Binder design notes: a minibinder for a winged helix-turn-helix domain from Pseudomonadota

Target, a winged helix-turn-helix domain-containing protein (possibly one domain of it): RARAEAGTEPQAAAPPAPRRAPDERRFAGFRLLPAERRLLDPAGAEVALTPMEFDLLLTLASNPGQVLTRDRLLRLTPGRPADPLDRSVDIRVTRLRRKLEPDPNNPTLIRTVRGQGYLFSPDG
Starting binder, a 64-residue minibinder: QPPFKSMEEVLETLEQLVRELNPDAEEEVRRARRRFSSSDAYFDYLLDLYDELYEEEERRRRRQ

The site centers on a target helix that presents Arg87, Ser88, Ile91, Arg92, Arg95 and Arg98. Around it lie Thr50, Met52 and Glu53 on one side, a loop with Thr77, Gly79 and Arg80, and strand residues such as Arg111 and Thr112. It is a strongly basic surface with a few greasy spots, mainly Ile91 and Met52, and a few acids: Glu53, Asp86 and Asp90.

The starting binder meets it with an N-terminal loop and two helices. Phe4 in the loop and Thr13, Leu14 and Leu17 on helix 1 sit around target Arg87, Ser88 and Ile91. On helix 3, Asp40, Asp44 and Asp48 pair with target Arg95 and Arg98, Phe43 lies among them, and Tyr50, Asp51, Tyr54 and Arg61 run on towards Thr50, Met52 and Gly79. Structures and binding effects here are all computed, so read them as a prediction model's reasonable guesses, not as measurements.

The mutant p.Ala41Glu/Tyr54Glu changes two helix 3 positions. Ala41 has no steady target contact, while Tyr54 lies against target Met52, Thr77 and Arg80. Looking at p.Ala41Glu/Tyr54Glu, the predicted binding verdict is favorable, and it becomes the running best. Glu54 keeps Met52 and forms salt bridges with target Arg80 and Arg92; Glu41 still touches nothing. An acid between two arginines is the likely gain.

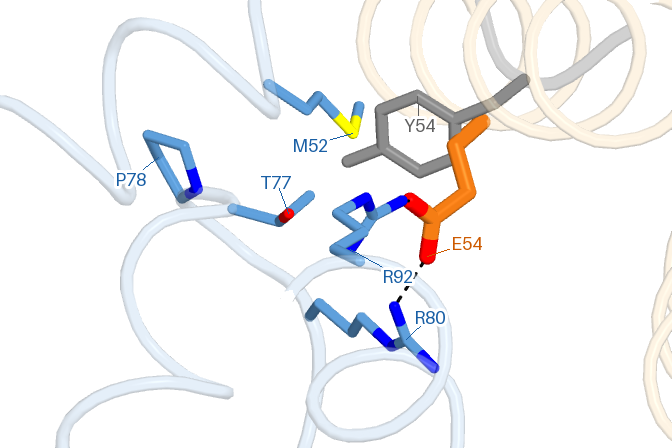
Close-up of p.Tyr54Glu, old side chain gray and new one orange, with target Met52, Thr77, Pro78, Arg80 and Arg92 in blue. Throughout, dashed lines are the polar contacts of just the one model drawn; the description keeps to bonds found in a majority of the models.

The next mutant, p.Leu47Ala/Glu54Phe, starts from that design. Leu47, mid-helix 3, packs against target Ile91 and Arg95; Glu54 holds Arg80 and Arg92. I'd call p.Leu47Ala/Glu54Phe a predicted loser for binding the target, so the running best stays. The model offers no reliable placement, hence no new contacts to read. Phe54 cannot form the salt bridges Glu54 makes, which may be part of the cost.

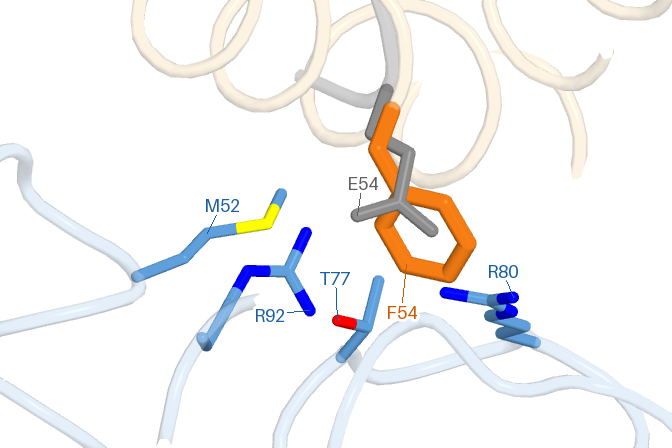
Close-up of p.Glu54Phe laid onto the earlier design's pose, with target Met52, Thr77, Arg80 and Arg92.

In p.Met7Arg/Asp40Tyr, Met7 on helix 1 has no steady contact, and Asp40 near the start of helix 3 sits against target Arg98. Affinity annotation (p.Met7Arg/Asp40Tyr): predicted decline from the running best, which is kept. The pose is again too uncertain to give contacts. Tyr40 removes a negative charge beside Arg98, a plausible reason, though Arg7 could contribute.

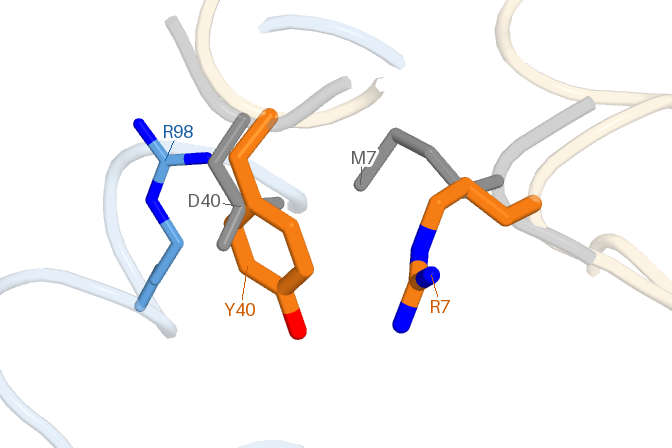
Close-up of p.Asp40Tyr and p.Met7Arg, with target Arg98.

The mutant p.Asp44Asn/Glu58Leu touches two more helix 3 positions. Asp44 makes salt bridges with target Arg95 and Arg98, plus a backbone hydrogen bond to Arg95; Glu58 packs on Pro78. Our model suggests that p.Asp44Asn/Glu58Leu does not affect recognition of the target, and the running best is unchanged. Asn44 keeps only the backbone hydrogen bond, and Leu58 makes faint contact with Met52, Thr77 and Pro78. The lost charge may be offset by the greasier Leu58, but the pair can't be separated here.

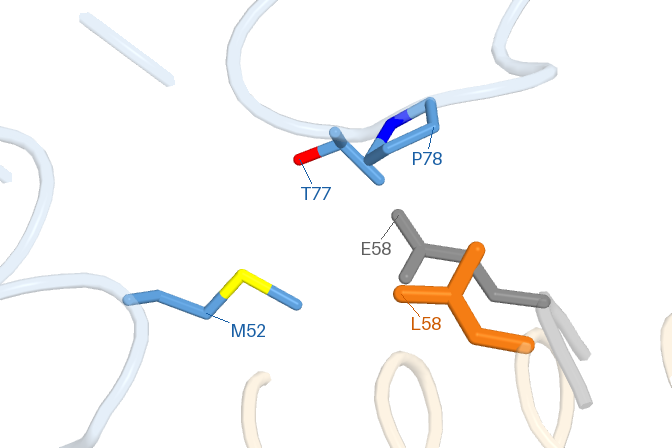
Close-up of p.Glu58Leu, with target Met52, Thr77 and Pro78.

Now p.Leu47Ala on its own. Leu47 still packs on target Ile91 and Arg95. With p.Leu47Ala in place, predicted binding rises, and by a large margin; this is the new running best. Ala47 keeps Arg95 only, Asp44 now packs on Arg95 too, and Glu54 reaches Thr77 but loses its salt bridge with Arg92. Phe43 also lets go of Ile91. The smaller side chain probably relieves crowding. It also casts the earlier loss with p.Glu54Phe in a new light: the Phe is the likelier culprit there.

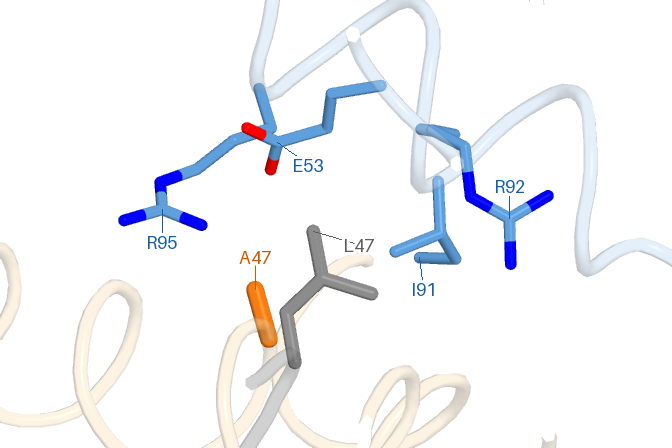
Close-up of p.Leu47Ala, with target Glu53, Ile91, Arg92 and Arg95.

The mutant p.Pro2Ser/Glu8Arg/Leu14Ala/Val18Ile works on the loop and helix 1. Pro2 makes a backbone hydrogen bond to target Arg87 and Leu14 packs on Ile91; Glu8 and Val18 touch nothing steadily. Looking at p.Pro2Ser/Glu8Arg/Leu14Ala/Val18Ile, the predicted binding verdict is favorable, and all four edits carry forward. Ser2 only brushes Arg97 and Ala14 only grazes Ile91, but the N-terminus resettles: Gln1 gains a backbone hydrogen bond to Thr112, and Pro3 gains one to Arg87 and packs on Asp90. That new arrangement may explain the gain, with no single edit to credit.

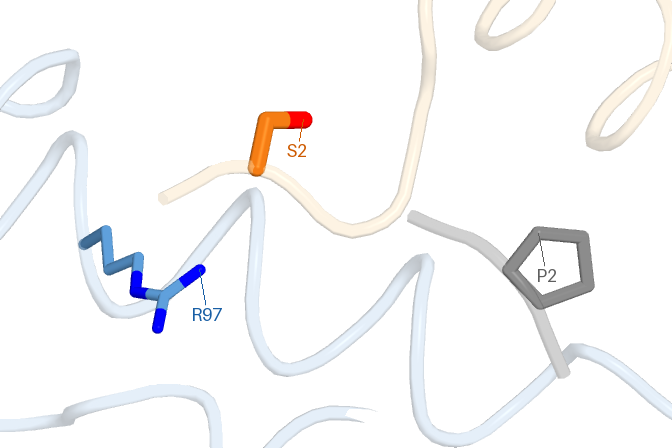
Close-up of p.Pro2Ser, the old binder laid onto the new pose, with target Arg97.

For p.Tyr50Leu, the old Tyr50 on helix 3 hydrogen-bonds to target Arg80 and packs on Ser88. I'd call p.Tyr50Leu neutral for binding the target, as predicted, so Tyr50 stays in the running best. Leu50 packs on Ile91 instead, and Glu54 picks up a hydrogen bond to Ser88, while Leu17 loses Ile91 and Pro3 its backbone hydrogen bond to Arg87. A greasy contact seems to replace a polar one at no net cost.

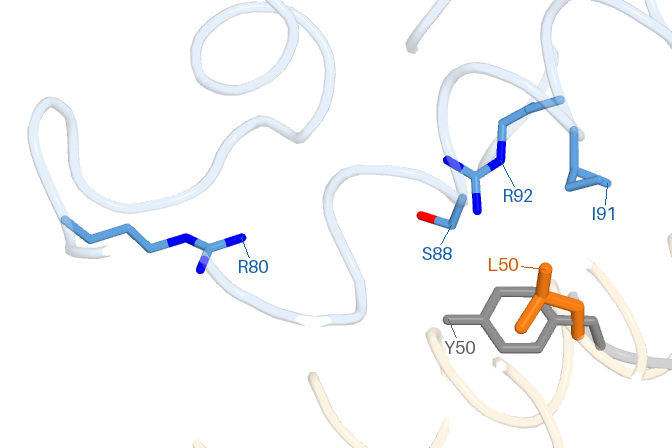
Close-up of p.Tyr50Leu, with target Arg80, Ser88, Ile91 and Arg92.

The mutant p.Ser2Met/Phe4Val/Tyr50Ser/Arg61Ile spans both ends of the interface. Ser2 grazes target Arg97; Phe4 packs on Arg87, Asp90 and Ile91; Tyr50 contacts Arg80 and Ser88; Arg61 hydrogen-bonds to the backbone of Pro78 and packs on Gly79. Affinity annotation (p.Ser2Met/Phe4Val/Tyr50Ser/Arg61Ile): a large predicted decline from the running best, which stands. The whole pose shifts. Val4 lands on Asn105 and Pro107, Met2 on Arg114 and Ile61 on Pro81, while Ser50 barely meets Ile91. Losing the broad aromatic ring of Phe4 is a likely factor, but four edits moved together.

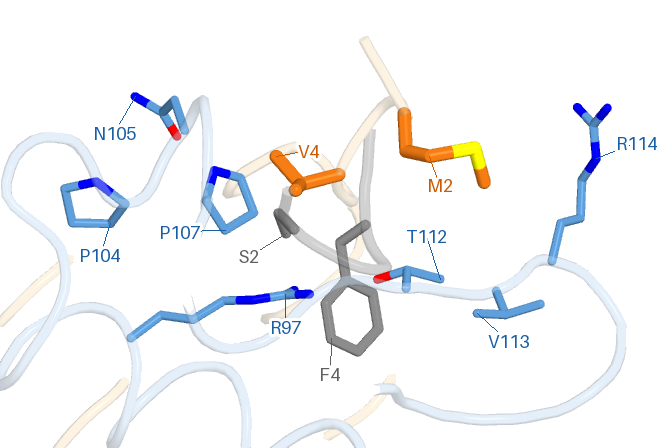
Close-up of p.Phe4Val and p.Ser2Met, the old binder laid onto the new pose, with target Arg97, Pro104, Asn105, Pro107, Thr112, Val113 and Arg114.

In p.Pro3Glu/Ala14Ser/Asp44Trp/Glu55Ala, Pro3 makes its backbone hydrogen bond to target Arg87 and packs on Asp90, Ala14 skims Ile91, Asp44 bridges Arg95 and Arg98, and Glu55 packs on Pro51 and Met52. Our model suggests that p.Pro3Glu/Ala14Ser/Asp44Trp/Glu55Ala strongly hinders recognition of the target; the running best is kept. No dependable pose comes out. Charge loss at 44 is not a sufficient explanation, since the Asn44 mutant held level, so the bulk of Trp44 is one suspect among four edits.

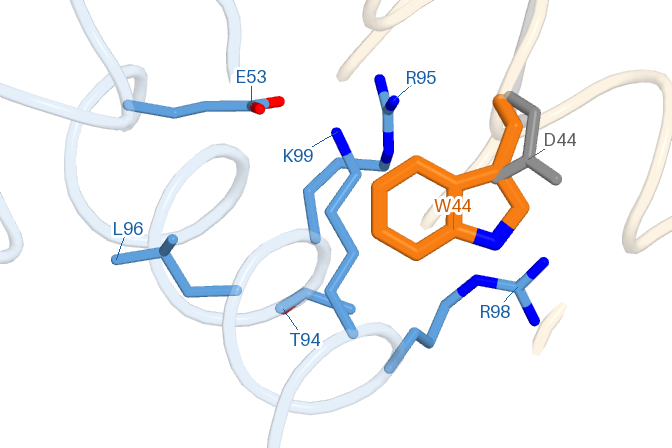
Close-up of p.Asp44Trp laid onto the earlier design's pose, with target Glu53, Thr94, Arg95, Leu96, Arg98 and Lys99.

The mutant p.Leu21Val/Asp24Glu/Glu58Leu brings Leu58 back with new partners. Leu21 and Asp24 have no steady contact; Glu58 packs on target Pro78. With p.Leu21Val/Asp24Glu/Glu58Leu in place, predicted binding rises, and this becomes the running best. Leu58 packs on Thr77, and the hydrogen bond from Arg61 moves from the backbone of Pro78 to that of Gly79. Leu58 is the only edited residue at the interface, so its nonpolar contact may help, though the other two edits could matter through the fold.

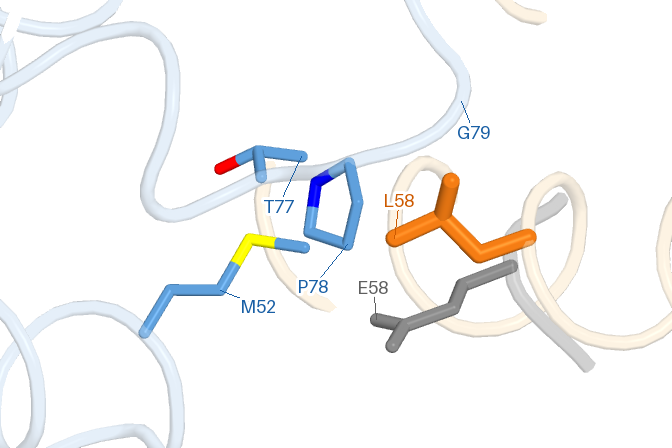
Close-up of p.Glu58Leu, with target Met52, Thr77, Pro78 and Gly79.

Next is p.Phe43Met/Asp51Asn. Phe43 packs on target Ile91, Thr94, Arg95 and Arg98. Asp51 hydrogen-bonds to Thr50, packs on Met52 and bridges Arg92, despite lying near the like-charged Glu53. Looking at p.Phe43Met/Asp51Asn, the predicted binding verdict is unfavorable, strongly so, and neither edit is kept. The pose is not reliable enough to show replacements. The mutant gives up an aromatic ring and a negative charge at once, and either loss could be responsible.

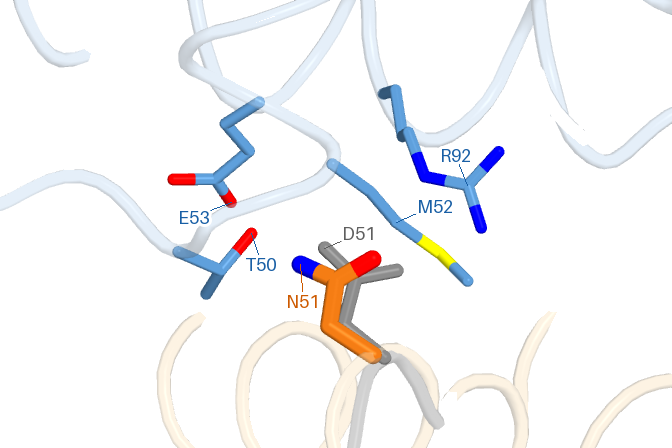
Close-up of p.Asp51Asn laid onto the earlier design's pose, with target Thr50, Met52, Glu53 and Arg92.

In p.Thr13Val/Val21Leu/Phe36Ile/Glu54Leu, Thr13 packs on target Arg87 and Ile91, and Glu54 packs on Met52 and Thr77 while bridging Arg80. Val21 and Phe36 are away from the target. I'd call p.Thr13Val/Val21Leu/Phe36Ile/Glu54Leu a predicted loser for binding the target; the running best holds. Val13 keeps both contacts, and Leu54 keeps its packing but not the salt bridge. That missing charge is the clearest change, alongside Leu17 losing Ile91.

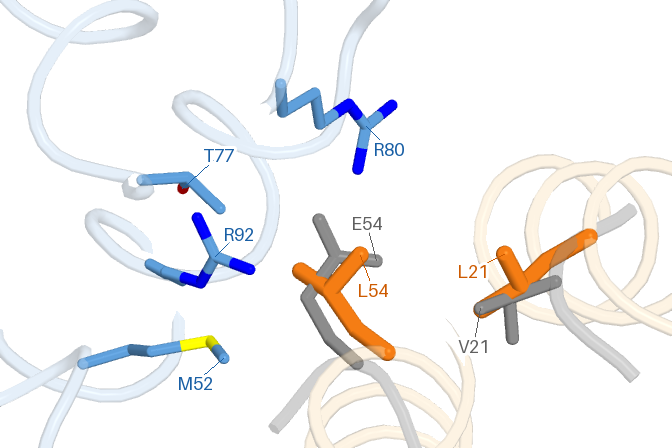
Close-up of p.Glu54Leu and p.Val21Leu, with target Met52, Thr77, Arg80 and Arg92.

The mutant p.Asp44Gln/Ala47Gly returns to the middle of helix 3, where Asp44 bridges target Arg95 and Arg98 and Ala47 packs on Arg95. Affinity annotation (p.Asp44Gln/Ala47Gly): predicted decline from the running best, which remains. Gln44 barely meets Arg95, Gly47 makes a backbone hydrogen bond to it, and Asp51 gains a salt bridge with it, while Asp40 no longer packs on Arg98. Glycine is flexible and may loosen the helix, adding to the lost charge at 44.

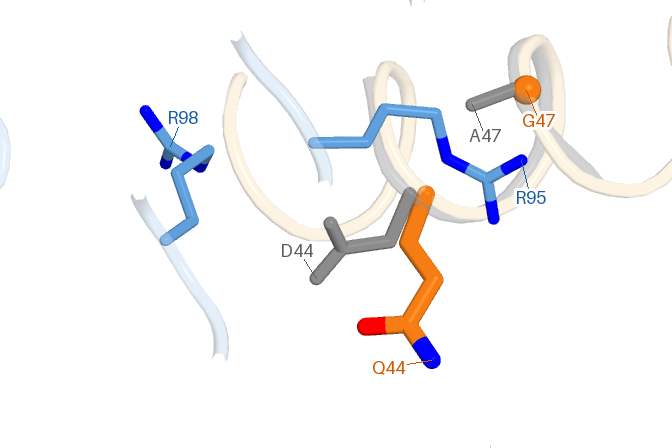
Close-up of p.Asp44Gln and p.Ala47Gly, with target Arg95 and Arg98.

For p.Thr13Gly/Glu55Lys, Thr13 packs on target Arg87 and Ile91, and Glu55 on Met52. Our model suggests that p.Thr13Gly/Glu55Lys hinders recognition of the target by a wide margin, so both old residues stay. No trustworthy pose remains. Gly13 has no side chain to cover Arg87 and Ile91, and Lys55 reverses a charge; the two effects are not separated.

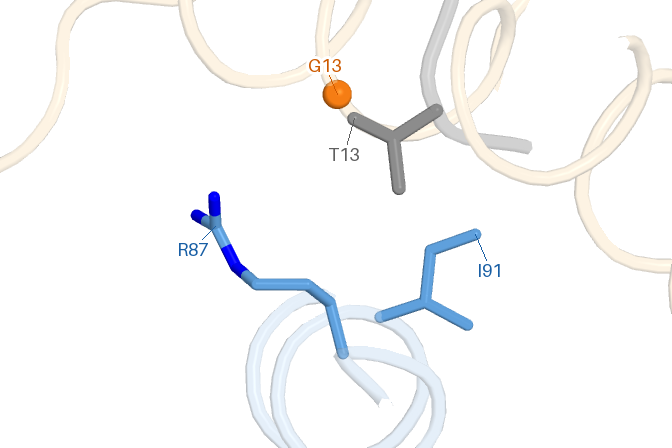
Close-up of p.Thr13Gly, with target Arg87 and Ile91.

The mutant p.Leu17Met/Glu54Ala/Leu58Gly trims three contact residues. Leu17 packs on target Ser88 and Ile91, Glu54 on Met52 and Thr77 with its Arg80 salt bridge, and Leu58 on Thr77. With p.Leu17Met/Glu54Ala/Leu58Gly in place, predicted binding falls steeply, and the running best is unchanged. Met17 keeps its contacts and adds Arg87, but Ala54 merely grazes Met52 and Pro81, and Gly58 only Pro81. The thinned lower end of helix 3 is the likelier cause.

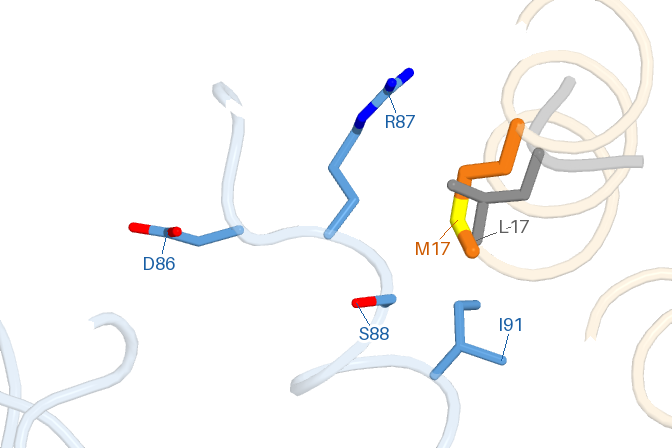
Close-up of p.Leu17Met, with target Asp86, Arg87, Ser88 and Ile91.

In p.Ala14Glu/Leu17Tyr, both positions are on helix 1: Ala14 grazes target Ile91, and Leu17 packs on Ser88 and Ile91. Looking at p.Ala14Glu/Leu17Tyr, the predicted binding verdict is unfavorable by a large margin, and the running best stays. The pose can't be trusted for contacts. Both new side chains are larger, and Glu14 puts a charge near greasy Ile91, so a poor fit is plausible.

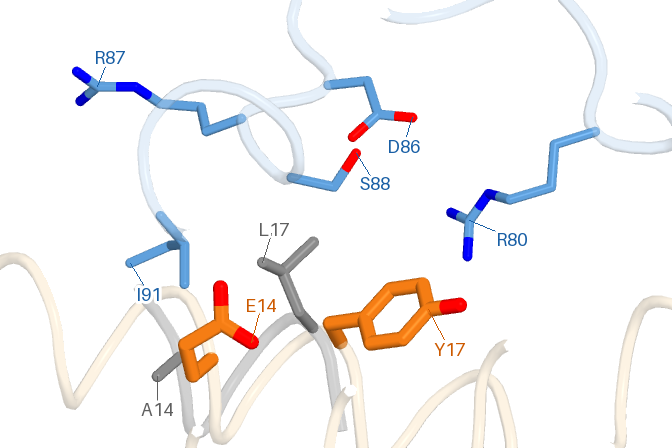
Close-up of p.Leu17Tyr and p.Ala14Glu laid onto the earlier design's pose, with target Arg80, Asp86, Arg87, Ser88 and Ile91.

The mutant p.Leu17Gln/Glu54Lys alters Leu17, which packs on target Ser88 and Ile91, and Glu54, which bridges Arg80. I'd call p.Leu17Gln/Glu54Lys a clear predicted loser for binding the target, far below the running best, which is retained. No reliable contacts replace the old ones. Lys54 would set a positive charge near Arg80, and Gln17 is more polar than Leu beside Ile91; both plausibly hurt.

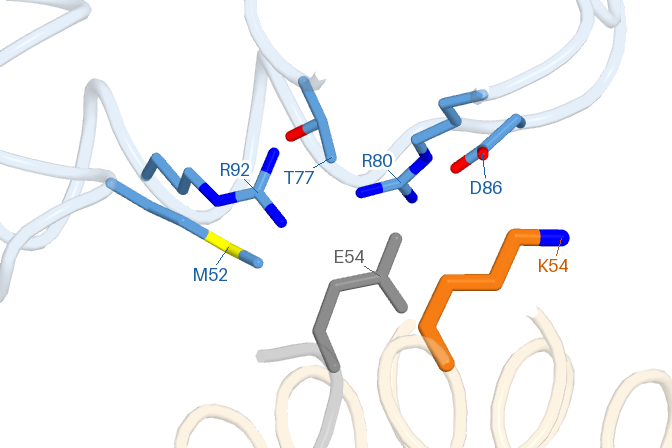
Close-up of p.Glu54Lys, with target Met52, Thr77, Arg80, Asp86 and Arg92.

Next comes p.Thr13Val/Glu15Ile/Ser37Gly/Ala47Met. Thr13 packs on target Arg87 and Ile91 and Ala47 on Arg95; Glu15 and Ser37 have no steady contact. Affinity annotation (p.Thr13Val/Glu15Ile/Ser37Gly/Ala47Met): predicted decline from the running best, so none of it carries forward. Met47 reaches Ile91, Arg92 and Arg95, and Val10 gains Ile91, yet Glu9 loses its salt bridge with Arg87 and Pro3 its backbone hydrogen bond there. A large side chain at 47 may crowd the helices again.

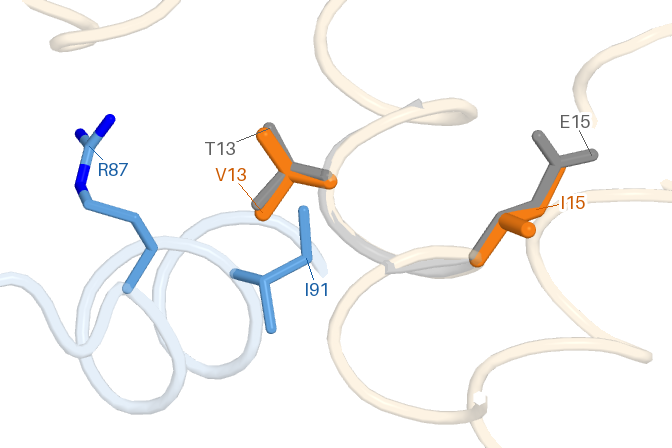
Close-up of p.Thr13Val and p.Glu15Ile, with target Arg87 and Ile91.

The mutant p.Glu15Ile/Glu20Arg changes two helix 1 residues that have no steady target contact. Our model suggests that p.Glu15Ile/Glu20Arg enhances recognition of the target, and it becomes the running best. Arg20 forms a salt bridge with target Asp86 and packs on Arg80 despite the like charge; Gln1 also packs on Arg111, and Tyr50 gives up its hydrogen bond to Arg80. The new pairing with Asp86 is the likely benefit, while Ile15 still touches nothing, so any part it plays would be indirect.

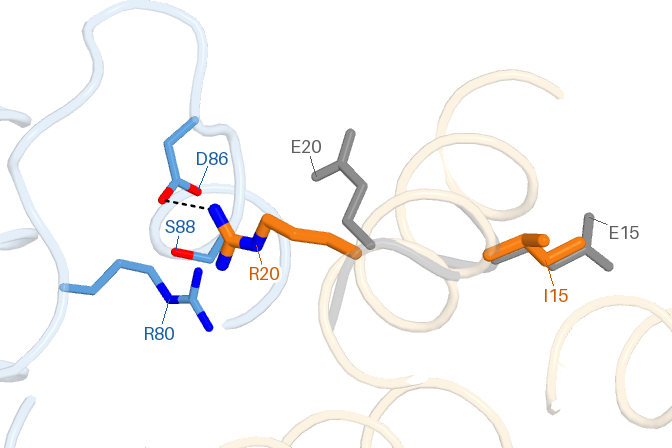
Close-up of p.Glu20Arg and p.Glu15Ile, with target Arg80, Asp86 and Ser88.

That leaves the Ile15/Arg20 design as the overall best, predicted to bind far better than the starting binder: QSPFKSMREVLETAIQLIRRVNPEAEEEVRRARRRFSSSDEYFDYLADLYDELEEEELRRRRRQ

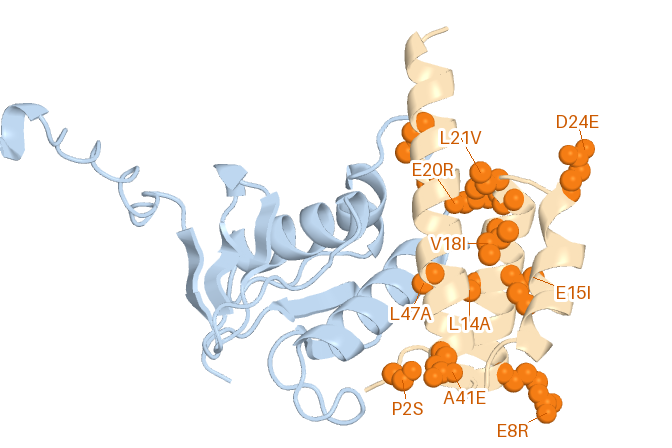
The whole final complex, target pale blue and binder pale orange, with side chains that differ from the start as orange spheres.

What this target wants, as far as the predictions favor anything, is an acidic helix 3 laid along its arginines. Asp40, Asp44, Asp48 and Asp51 face Arg98, Arg95 and Arg92. Replacing 40, 44 or 51 never helps, though always in company, and Asn44 alongside Leu58 costs nothing overall. Position 54 favors Glu for Arg80: Phe, Leu, Ala and Lys all appear in losing mutants. Position 47 wants to be small but not glycine, and Ala is the best-supported choice because it was tested alone. Phe43 and Phe4 supply aromatic packing, and the mutants lacking either one fare much worse. Leu58 looks useful near Thr77, and Tyr50 tolerates Leu.

On helix 1, the predictions favor Leu17 against Ser88 and Ile91, a small residue such as Ala at 14, and Thr at 13, with the caveat that none of these was tested alone. Arg20 shows that a basic side chain can pay off where it finds an acid, here Asp86. In the N-terminal loop, Pro3 and Gln1 add backbone hydrogen bonds to Arg87 and Thr112. The things to avoid are positive charge facing the arginines, bulk at 47 and probably at 44, glycine within the contacting helices, and bundles of edits that disturb several contacts at once.